Side-chain swaps in a nanobody designed against a CYTH domain protein

The starting design is a nanobody (VHH) modelled against a CYTH domain-containing protein from Alphaproteobacteria.

Target sequence: MRTGADEAAAPKYAHIERERRWLIDPTRLPPLPADHVLIEDRYLAGTRMRLRRMTDSGGGGVALKLTKKYPADDPLARAIVTAYLDEPEYALLAELPGTAIVKRRYDLVSGDLTYSVDRFEGALAGLILAEIEWPDDRGLRGLPAPPGTIREVSDDPRYQGGSLVAHGIPKED

Starting design: QVQLQESGGGLVQAGGSLRLSCAASGNIRFIKHRGWYRQAPGKEREFVAAIPGPRTTVYADSVKGRFTISRDNAKNTVYLQMNSLKPEDTAVYYCASFGSGYWGQGTQVTVSS

Predicted starting complex, target first:
């Protein structure tokens, strides 16, 4: 297992995103709150960059960002760089070639934890992924799976957004 | 836009206490969990404390038992109570929304021996 070496290889100004992700059975998912964030992603062609518009379902406004995720040996810890955008910046970048994903992100409280539950739409309709981010590696690895879990997919590259836009929902065998 | 603003830093003698505040403005639904990081001169930024869940706090080993993170949801503010301060705690302390990429400008904490 690599630890400090992964952080030492990260680009200047990057932050380490530490998260785990699970494939969720929609028939076993507990009720979700009505409030959510609409997430519209555009994966920019030929790049590792994702343009994201986030809209609060309750009318609380919009956040716009561009994120680049870097390759990592540890699938639970990935260097990212994020720039927050104003509307003119977003509009220019949205004209670049890319492929869209749409999903709704809900908070699922389970015990002392809050998971993010993403319900995908459009071409990826039927896919539900849960995720949780944590500040440290040891704590992250000790967290339980959320309710409704089929299996953890943290180390399955087919469930990464870039692969989902290119190949669709992976077949579970 | 979401902005994070730290306050409460300063100069304190070893063994003393300070309380840092991190106020958020903008729509907090776009902020994931807030936490504190610090960076001492010549060192890499390191995690200090976070509230990653509704009743869950996490601390770096170097500050456990001395620092307490808390929040006031009505004020959209997260606090870091720092007790029993040591010269090794000297650093710029940053409030951050981990996973969301929002960072404050930092507040200097200097602990004199």
């Amino acid at each position: 297992m690599r630890t400090g070496a992964d952080e030492a290889a990260a680009p200047k100004y990057a932050h380490i995103e530490r998260e785990r992700r699970w494939l969720i059975d929609p028939t076993r998912l507990p009720p979700l709150p009505a409030d959510h964030v609409l997430i519209e992603d555009r994966y920019l062609a030929g790049t590792r960059m994702r343009l994201r518009r986030m809209t609060d379902s309750g009318g609380g406004g919009v956040a716009l960002k561009l994120t680049k995720k870097y390759p990592a040996d540890d699938p639970l810890a990935r260097a990212i760089v994020t720039a927050y955008l104003d509307e003119p910046e977003y509009a220019l970048l949205a004209e670049l070639p890319g492929t869209a994903i749409v999903k709704r992100r809900y908070d699922l409280v389970s015990g002392d934890l809050t998971y993010s539950v993403d319900r995908f739409e459009g071409a990826l309709a039927g896919l539900i992924l849960a995720e949780i981010e944590w500040p440290d590696d040891r704590g992250l690895r000790g967290l339980p799976a959320p309710p409704g879990t089929i299996r953890e997919v943290s180390d399955d590259p087919r469930y990464q957004g870039g692969s989902l836009v290119a190949h669709g929902i992976p077949k579970e065998d | 836009q979401v902005q994070l603003q730290e306050s409460g830093g300063g100069l304190v003698q070893a063994g003393g206490s300070l309380r840092l505040s991190c106020a958020a403005s903008g729509n907090i639904r776009f902020i994931k969990h807030r936490g504190w990081y610090r960076q001492a001169p010549g060192k890499e930024r390191e995690f200090v404390a976070a509230i990653p869940g509704p009743r869950t706090t996490v601390y770096a080993d170097s500050v456990k038992g001395r620092f307490t993170i808390s929040r006031d949801n009505a004020k959209n503010t997260v606090y870091l109570q720092m007790n029993s301060l040591k010269p090794e705690d000297t650093a710029v302390y940053y409030c951050a929304s981990f996973g969301s990429g929002y960072w404050g400008q930092g507040t200097q904490v200097t602990v004199s021996s």

Numbering runs sequentially along each chain, without an antibody scheme. All structures and outcomes are computer predictions, with no laboratory measurement behind them.

In the binder's CDR1, R29 forms salt bridges with target D35, D56 and D107, while F30 lies against a largely nonpolar patch around target M54, V62 and A63. CDR2, framework F47 and CDR3 residue F98 gather around target W134 and P135. The rest of CDR3 hydrogen-bonds through its backbone to target strand residues E133 and Y84. Each trial modifies the best design so far, the incumbent, and is compared with it.

Trial 1. P52Y in CDR2, with S100Y and Y102S in CDR3, ranks far lower. Y52 still meets target W134 and P135, but Y100 loses serine's backbone hydrogen bond to target Y84, and S102 makes no lasting contact where tyrosine leaned against that ring. The weakened hold on Y84 may explain the drop, and the starting design stays.

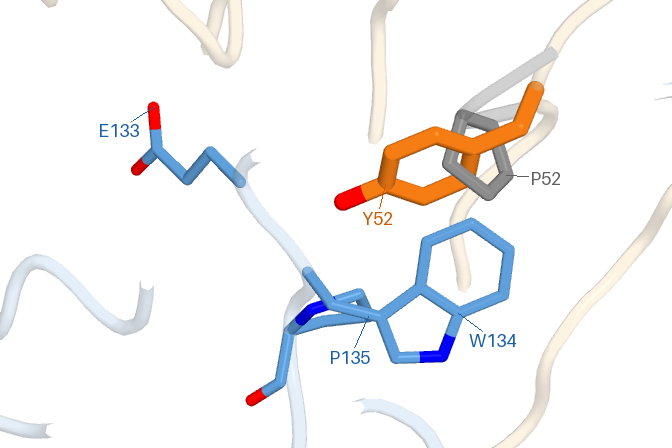
P52Y near target E133, W134 and P135, with the old side chain gray, the new one orange and target residues blue. Only one of the repeated predictions is pictured each time, with dashes for its possible hydrogen bonds; only those that persist from model to model count as bonds in the text.

Trial 2. The CDR1 swaps N27K and R29A are predicted to be damaging and are discarded. K27 trades hydrogen bonds with target D56 and G60 for one to the backbone of target V62. A29 still touches target D56 but cannot form arginine's salt bridges, which probably leaves this acidic patch poorly matched.

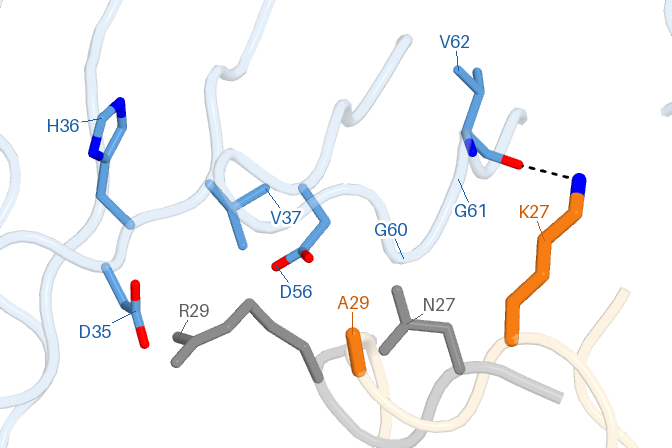
R29A and N27K near target D35, V37, D56, G60 and V62.

Trial 3. T56N in CDR2, with G99Y and Y102K in CDR3, ranks lower and is not kept. Y99 preserves the backbone bond to target E133, and K102 still touches target Y84. N56 gives up threonine's hydrogen bond to the target D112 backbone, and binder D61 loses its salt bridge with target R138. No single swap can be blamed.

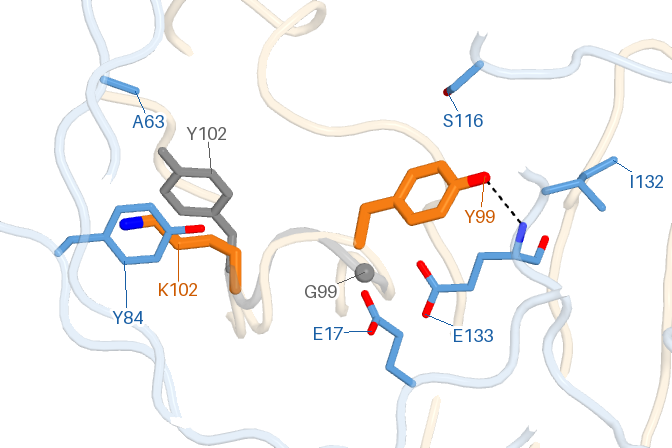
G99Y and Y102K near target A63, Y84, I132 and E133.

Trial 4. For K32D in CDR1 and F98R in CDR3, the predicted effect is strongly negative. The variant cannot be placed reliably, so its contacts are unknown. In the incumbent, which stays, K32 hydrogen-bonds to target S116 and F98 rests against target E133, W134 and P135. Reversing a charge and replacing an interface ring could both contribute.

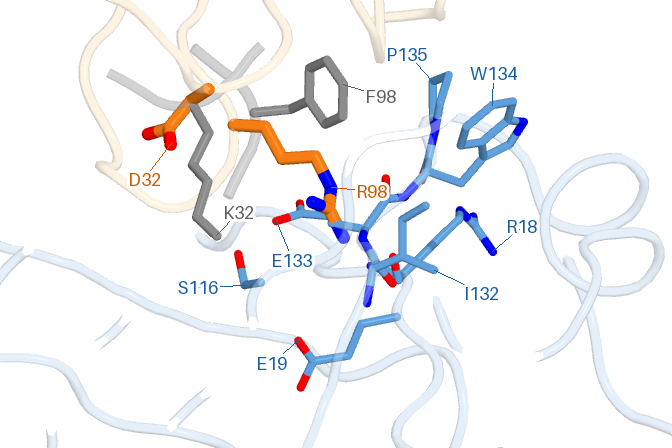
F98R and K32D laid onto the earlier design's pose, near target S116, E133, W134 and P135.

Trial 5. H33K in CDR1, T56V in CDR2 and G101D in CDR3 together rank higher, giving a new incumbent. K33 donates a hydrogen bond to the backbone of target E133, where histidine had no stable partner. V56 loses threonine's hydrogen bond but sits against target D112 and W134. Whereas glycine only grazed target Y84, D101 hydrogen-bonds to target H15 and T82. The added polar contacts plausibly outweigh those lost, although the credit belongs to the set.

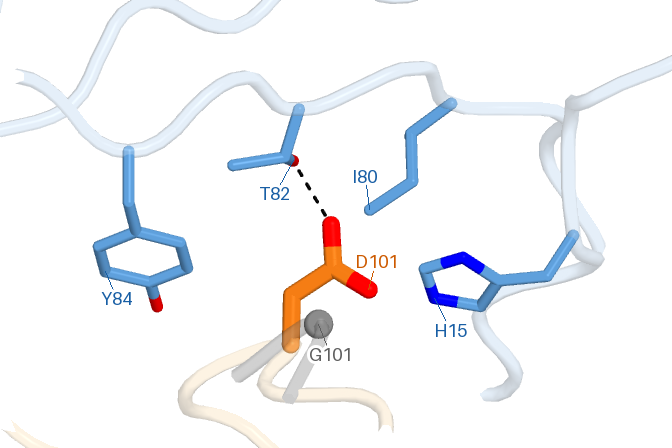
G101D near target H15, I80, T82 and Y84.

Trial 6. P52V in CDR2 with S100F in CDR3 ranks lower and is set aside. V52 touches target P135 as well as W134. F100 reaches target M54, but the backbone bond to target Y84 disappears, as it did with tyrosine here. A bulky ring may disturb the way CDR3 lies along that strand.

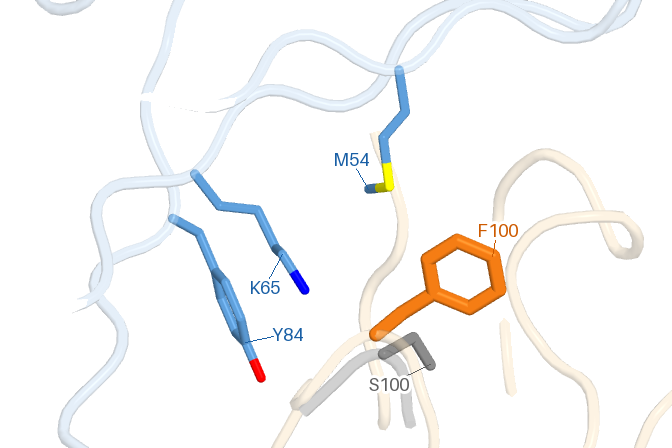
S100F near target M54, K65 and Y84.

Trial 7. R29L in CDR1 and V58I in CDR2 are predicted to be severely damaging, and no dependable binding pose emerges. In the retained incumbent, R29 pairs with target D56 and V58 touches target W134 and P135. Isoleucine adds only a little bulk, so placing uncharged leucine beside the aspartates is the likelier cause.

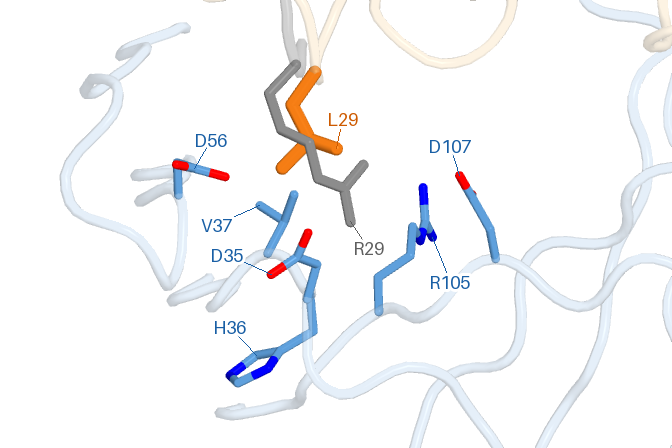
R29L near target D35, V37, D56 and D107.

Trial 8. The predicted effect of P52A in CDR2 and Y102F in CDR3 is negative, and the incumbent holds. A52 stays against target W134. F102 keeps its contact with target Y84, adds a backbone bond to it and reaches target A63. However, binder K33 and S100 lose their bonds to target E133 and Y84, respectively. The contacts are reshuffled without clearly explaining the decline.

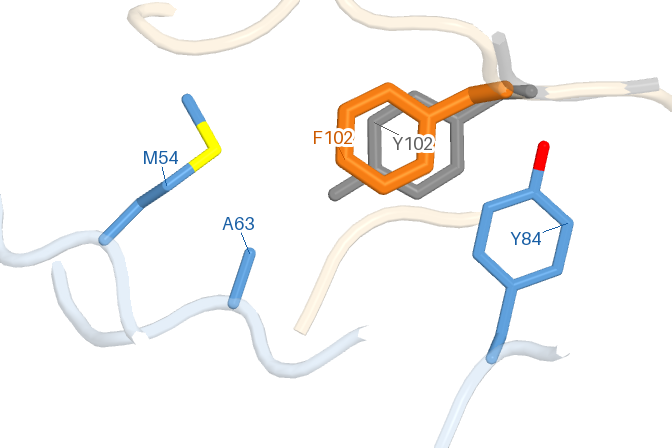
Y102F near target M54, A63 and Y84.

Trial 9. N27S in CDR1 with F98R in CDR3 ranks lower and is dropped. S27 hydrogen-bonds to target D56 in place of the target G60 backbone. R98 touches target E133 without forming a salt bridge, and it loses phenylalanine's contacts with target W134 and P135. This suggests that the pocket suits a nonpolar ring better than a positive charge, despite the nearby glutamate.

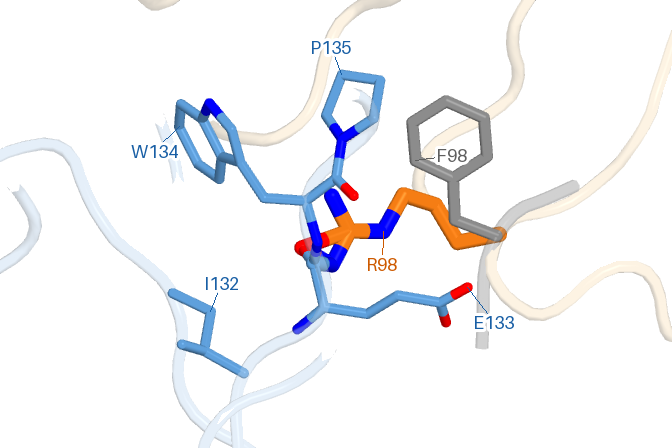
F98R near target I132, E133, W134 and P135.

Trial 10. F30N in CDR1, with G99L and S100A in CDR3, ranks far lower, and the variant's placement is too uncertain to interpret. The incumbent stays, with F30 covering target V37, M54, V62 and A63, G99 brushing target K65 and E133, and the S100 backbone bonded to target Y84. Small, polar asparagine probably covers the nonpolar patch poorly, and leucine may crowd CDR3.

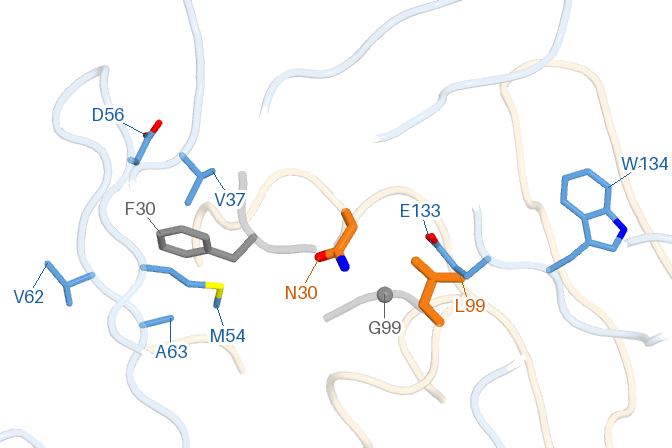
F30N and G99L laid onto the earlier design's pose, near target V37, M54, V62 and E133.

Trial 11. I31T in CDR1 and P52M in CDR2 are predicted to be advantageous, and both enter the incumbent. Neither residue at position 31 holds a steady target contact. M52 spans target W134 and P135, where the preceding incumbent's proline met only W134. Tyrosine and valine also reached both in lower-ranking variants, so that reach alone does not explain the gain. Methionine's flexibility may help, or T31 may act indirectly: CDR1 contacts shift, with binder N27 regaining its bond to target D56 and binder R29 and F30 leaving that residue.

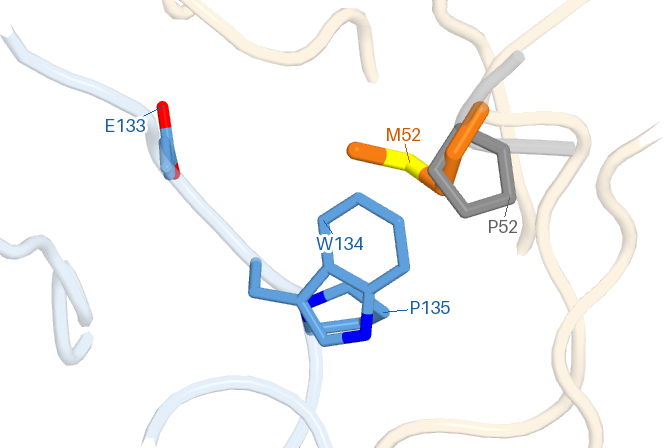
P52M near target E133, W134 and P135.

Trial 12. V56L in CDR2 with F98S in CDR3 has a strongly negative predicted effect and is rejected. L56 keeps target W134 but loses target D112. S98 only skims target E133, where phenylalanine lay against both E133 and P135. Removing the ring probably leaves a gap, and a new salt bridge between binder D101 and target K65 does not rescue the variant.

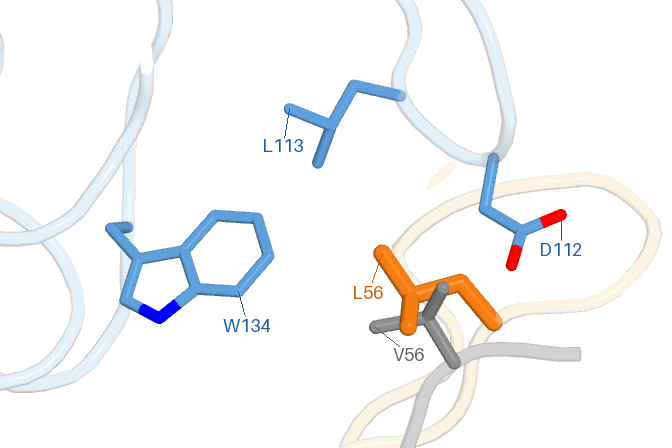
V56L near target D112, L113 and W134.

Trial 13. R29Y in CDR1 and D101P in CDR3 rank lower, so neither is carried forward. Y29 still touches target V37 but replaces the salt bridge to target D107 with a hydrogen bond, while binder K32 gains a salt bridge there. P101 keeps the backbone bond to target Y84 but cannot hydrogen-bond to target T82. Both positions lose a charged group that appears suited to its partner.

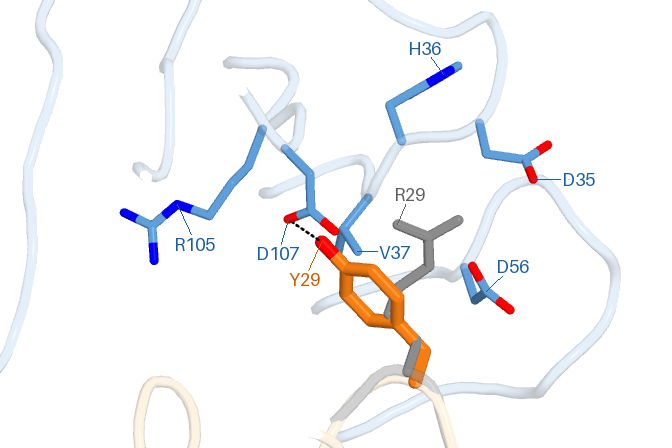
R29Y near target H36, V37, D56 and D107.

Trial 14. N27L in CDR1 and V58I in CDR2 are predicted to be tolerated, ranking about level with the incumbent, which stays. L27 exchanges hydrogen bonds to target D56 and G60 for broader contact extending to target V62 and A63. I58 touches target W134 and P135 just as valine does. Its acceptance here strengthens the suspicion that R29L drove the drop in trial 7.

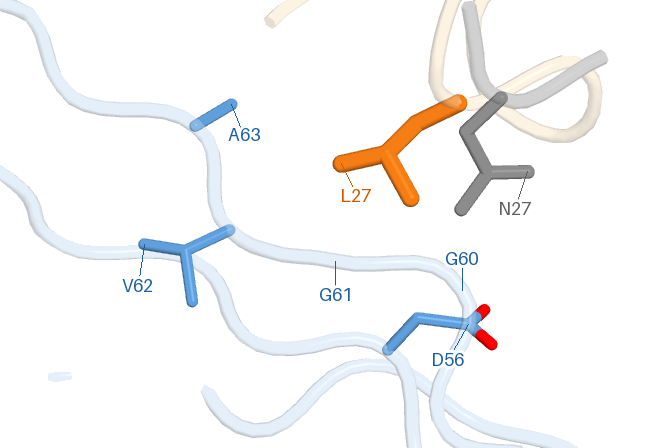
N27L near target D56, G60, G61, V62 and A63.

Trial 15. F30S in CDR1, with F98E and Y102E in CDR3, is predicted to be severely damaging and yields no trustworthy pose. The incumbent keeps its aromatic contacts: F30 with target V37 and M54, F98 with target E133 and P135, and Y102 with target K65 and Y84. Losing these rings together probably removes too much packing, and E98 could also repel target E133.

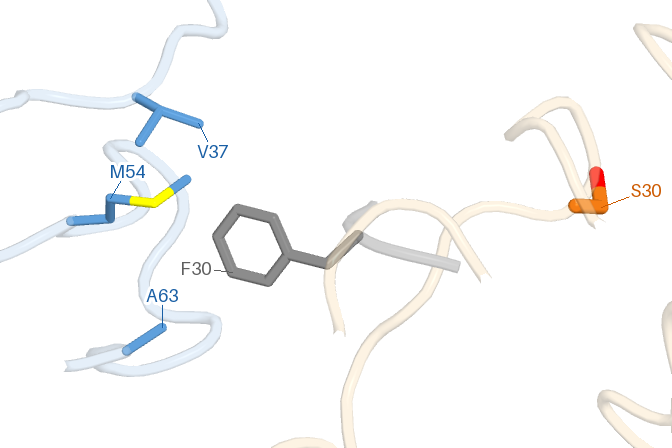
F30S laid onto the earlier design's pose, near target V37, M54 and A63.

Trial 16. The CDR3 swaps G99S and Y102G rank lower and are not adopted. S99 loses the backbone bond to target E133. G102 makes a backbone bond to target Y84 but has no side chain to lie against target K65 and Y84. Binder D101 also loses its bond to target T82, suggesting a less well seated loop.

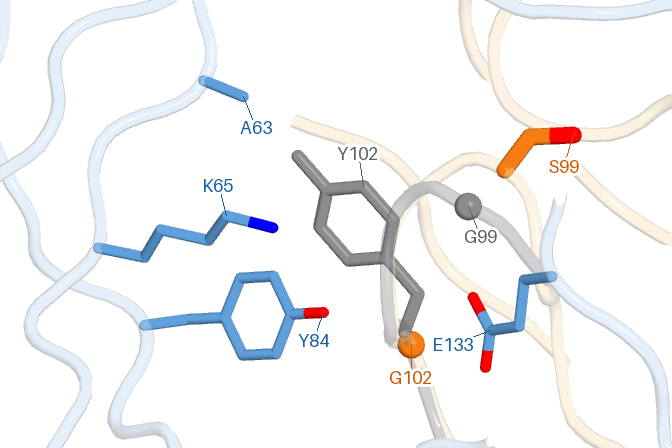
Y102G and G99S near target A63, K65, Y84 and E133.

Trial 17. K32T in CDR1, G53H in CDR2 and D101E in CDR3 rank far lower, leaving the incumbent unchanged. Neither lysine nor threonine at position 32 steadily engages the target, and H53 presses against target D112, which glycine hardly reached. The longer E101 keeps the backbone bond to target Y84 and meets target I80, but loses the bond to target T82. These changes do not clearly account for so large a drop.

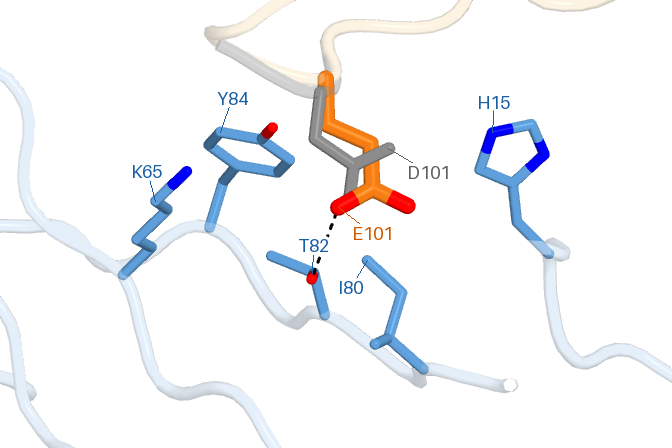
D101E near target H15, I80, T82 and Y84.

The best design is the incumbent from trial 11, carrying I31T, H33K, P52M, T56V and G101D. It ranks far higher than the start, and its interface is predicted with confidence.

Final design: QVQLQESGGGLVQAGGSLRLSCAASGNIRFTKKRGWYRQAPGKEREFVAAIMGPRVTVYADSVKGRFTISRDNAKNTVYLQMNSLKPEDTAVYYCASFGSDYWGQGTQVTVSS

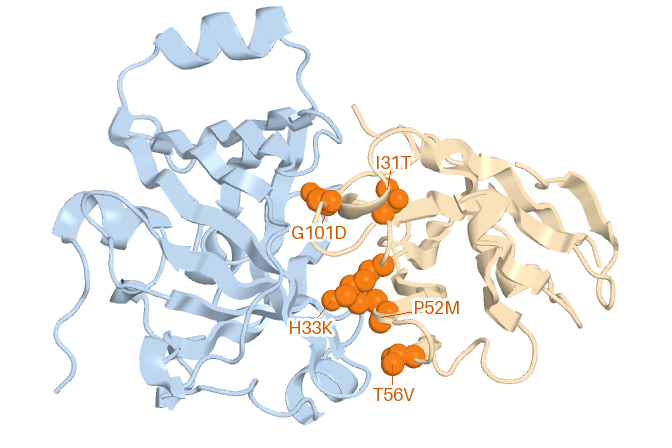
The final complex, with the target pale blue, the binder pale orange and side chains that differ from the start as orange spheres.

Because every trial combines swaps, preferences at single positions remain inferences. The predictions favor nonpolar cover for target W134 and P135, supplied by binder F47, M52, V56, V58 and F98, with isoleucine apparently acceptable at 58. In CDR1 they favor arginine at 29 facing the target's aspartates, phenylalanine at 30 over target V37 and M54, and lysine at 33, which finally bonds to the target T114 backbone. Position 27 appears to accept asparagine or leucine. Binder R55 and D61 supply salt bridges to target D112 and R138, though neither was varied.

In CDR3, the predictions favor small G99 and S100, whose backbones bond to target E133 and K65 in the final design, followed by aspartate at 101 for target T82 and tyrosine at 102 against target K65 and Y84. They argue against removing the charge at 29 or 101, placing polar or charged residues at 30 or 98, adding bulk at 99 or 100, and replacing Y102.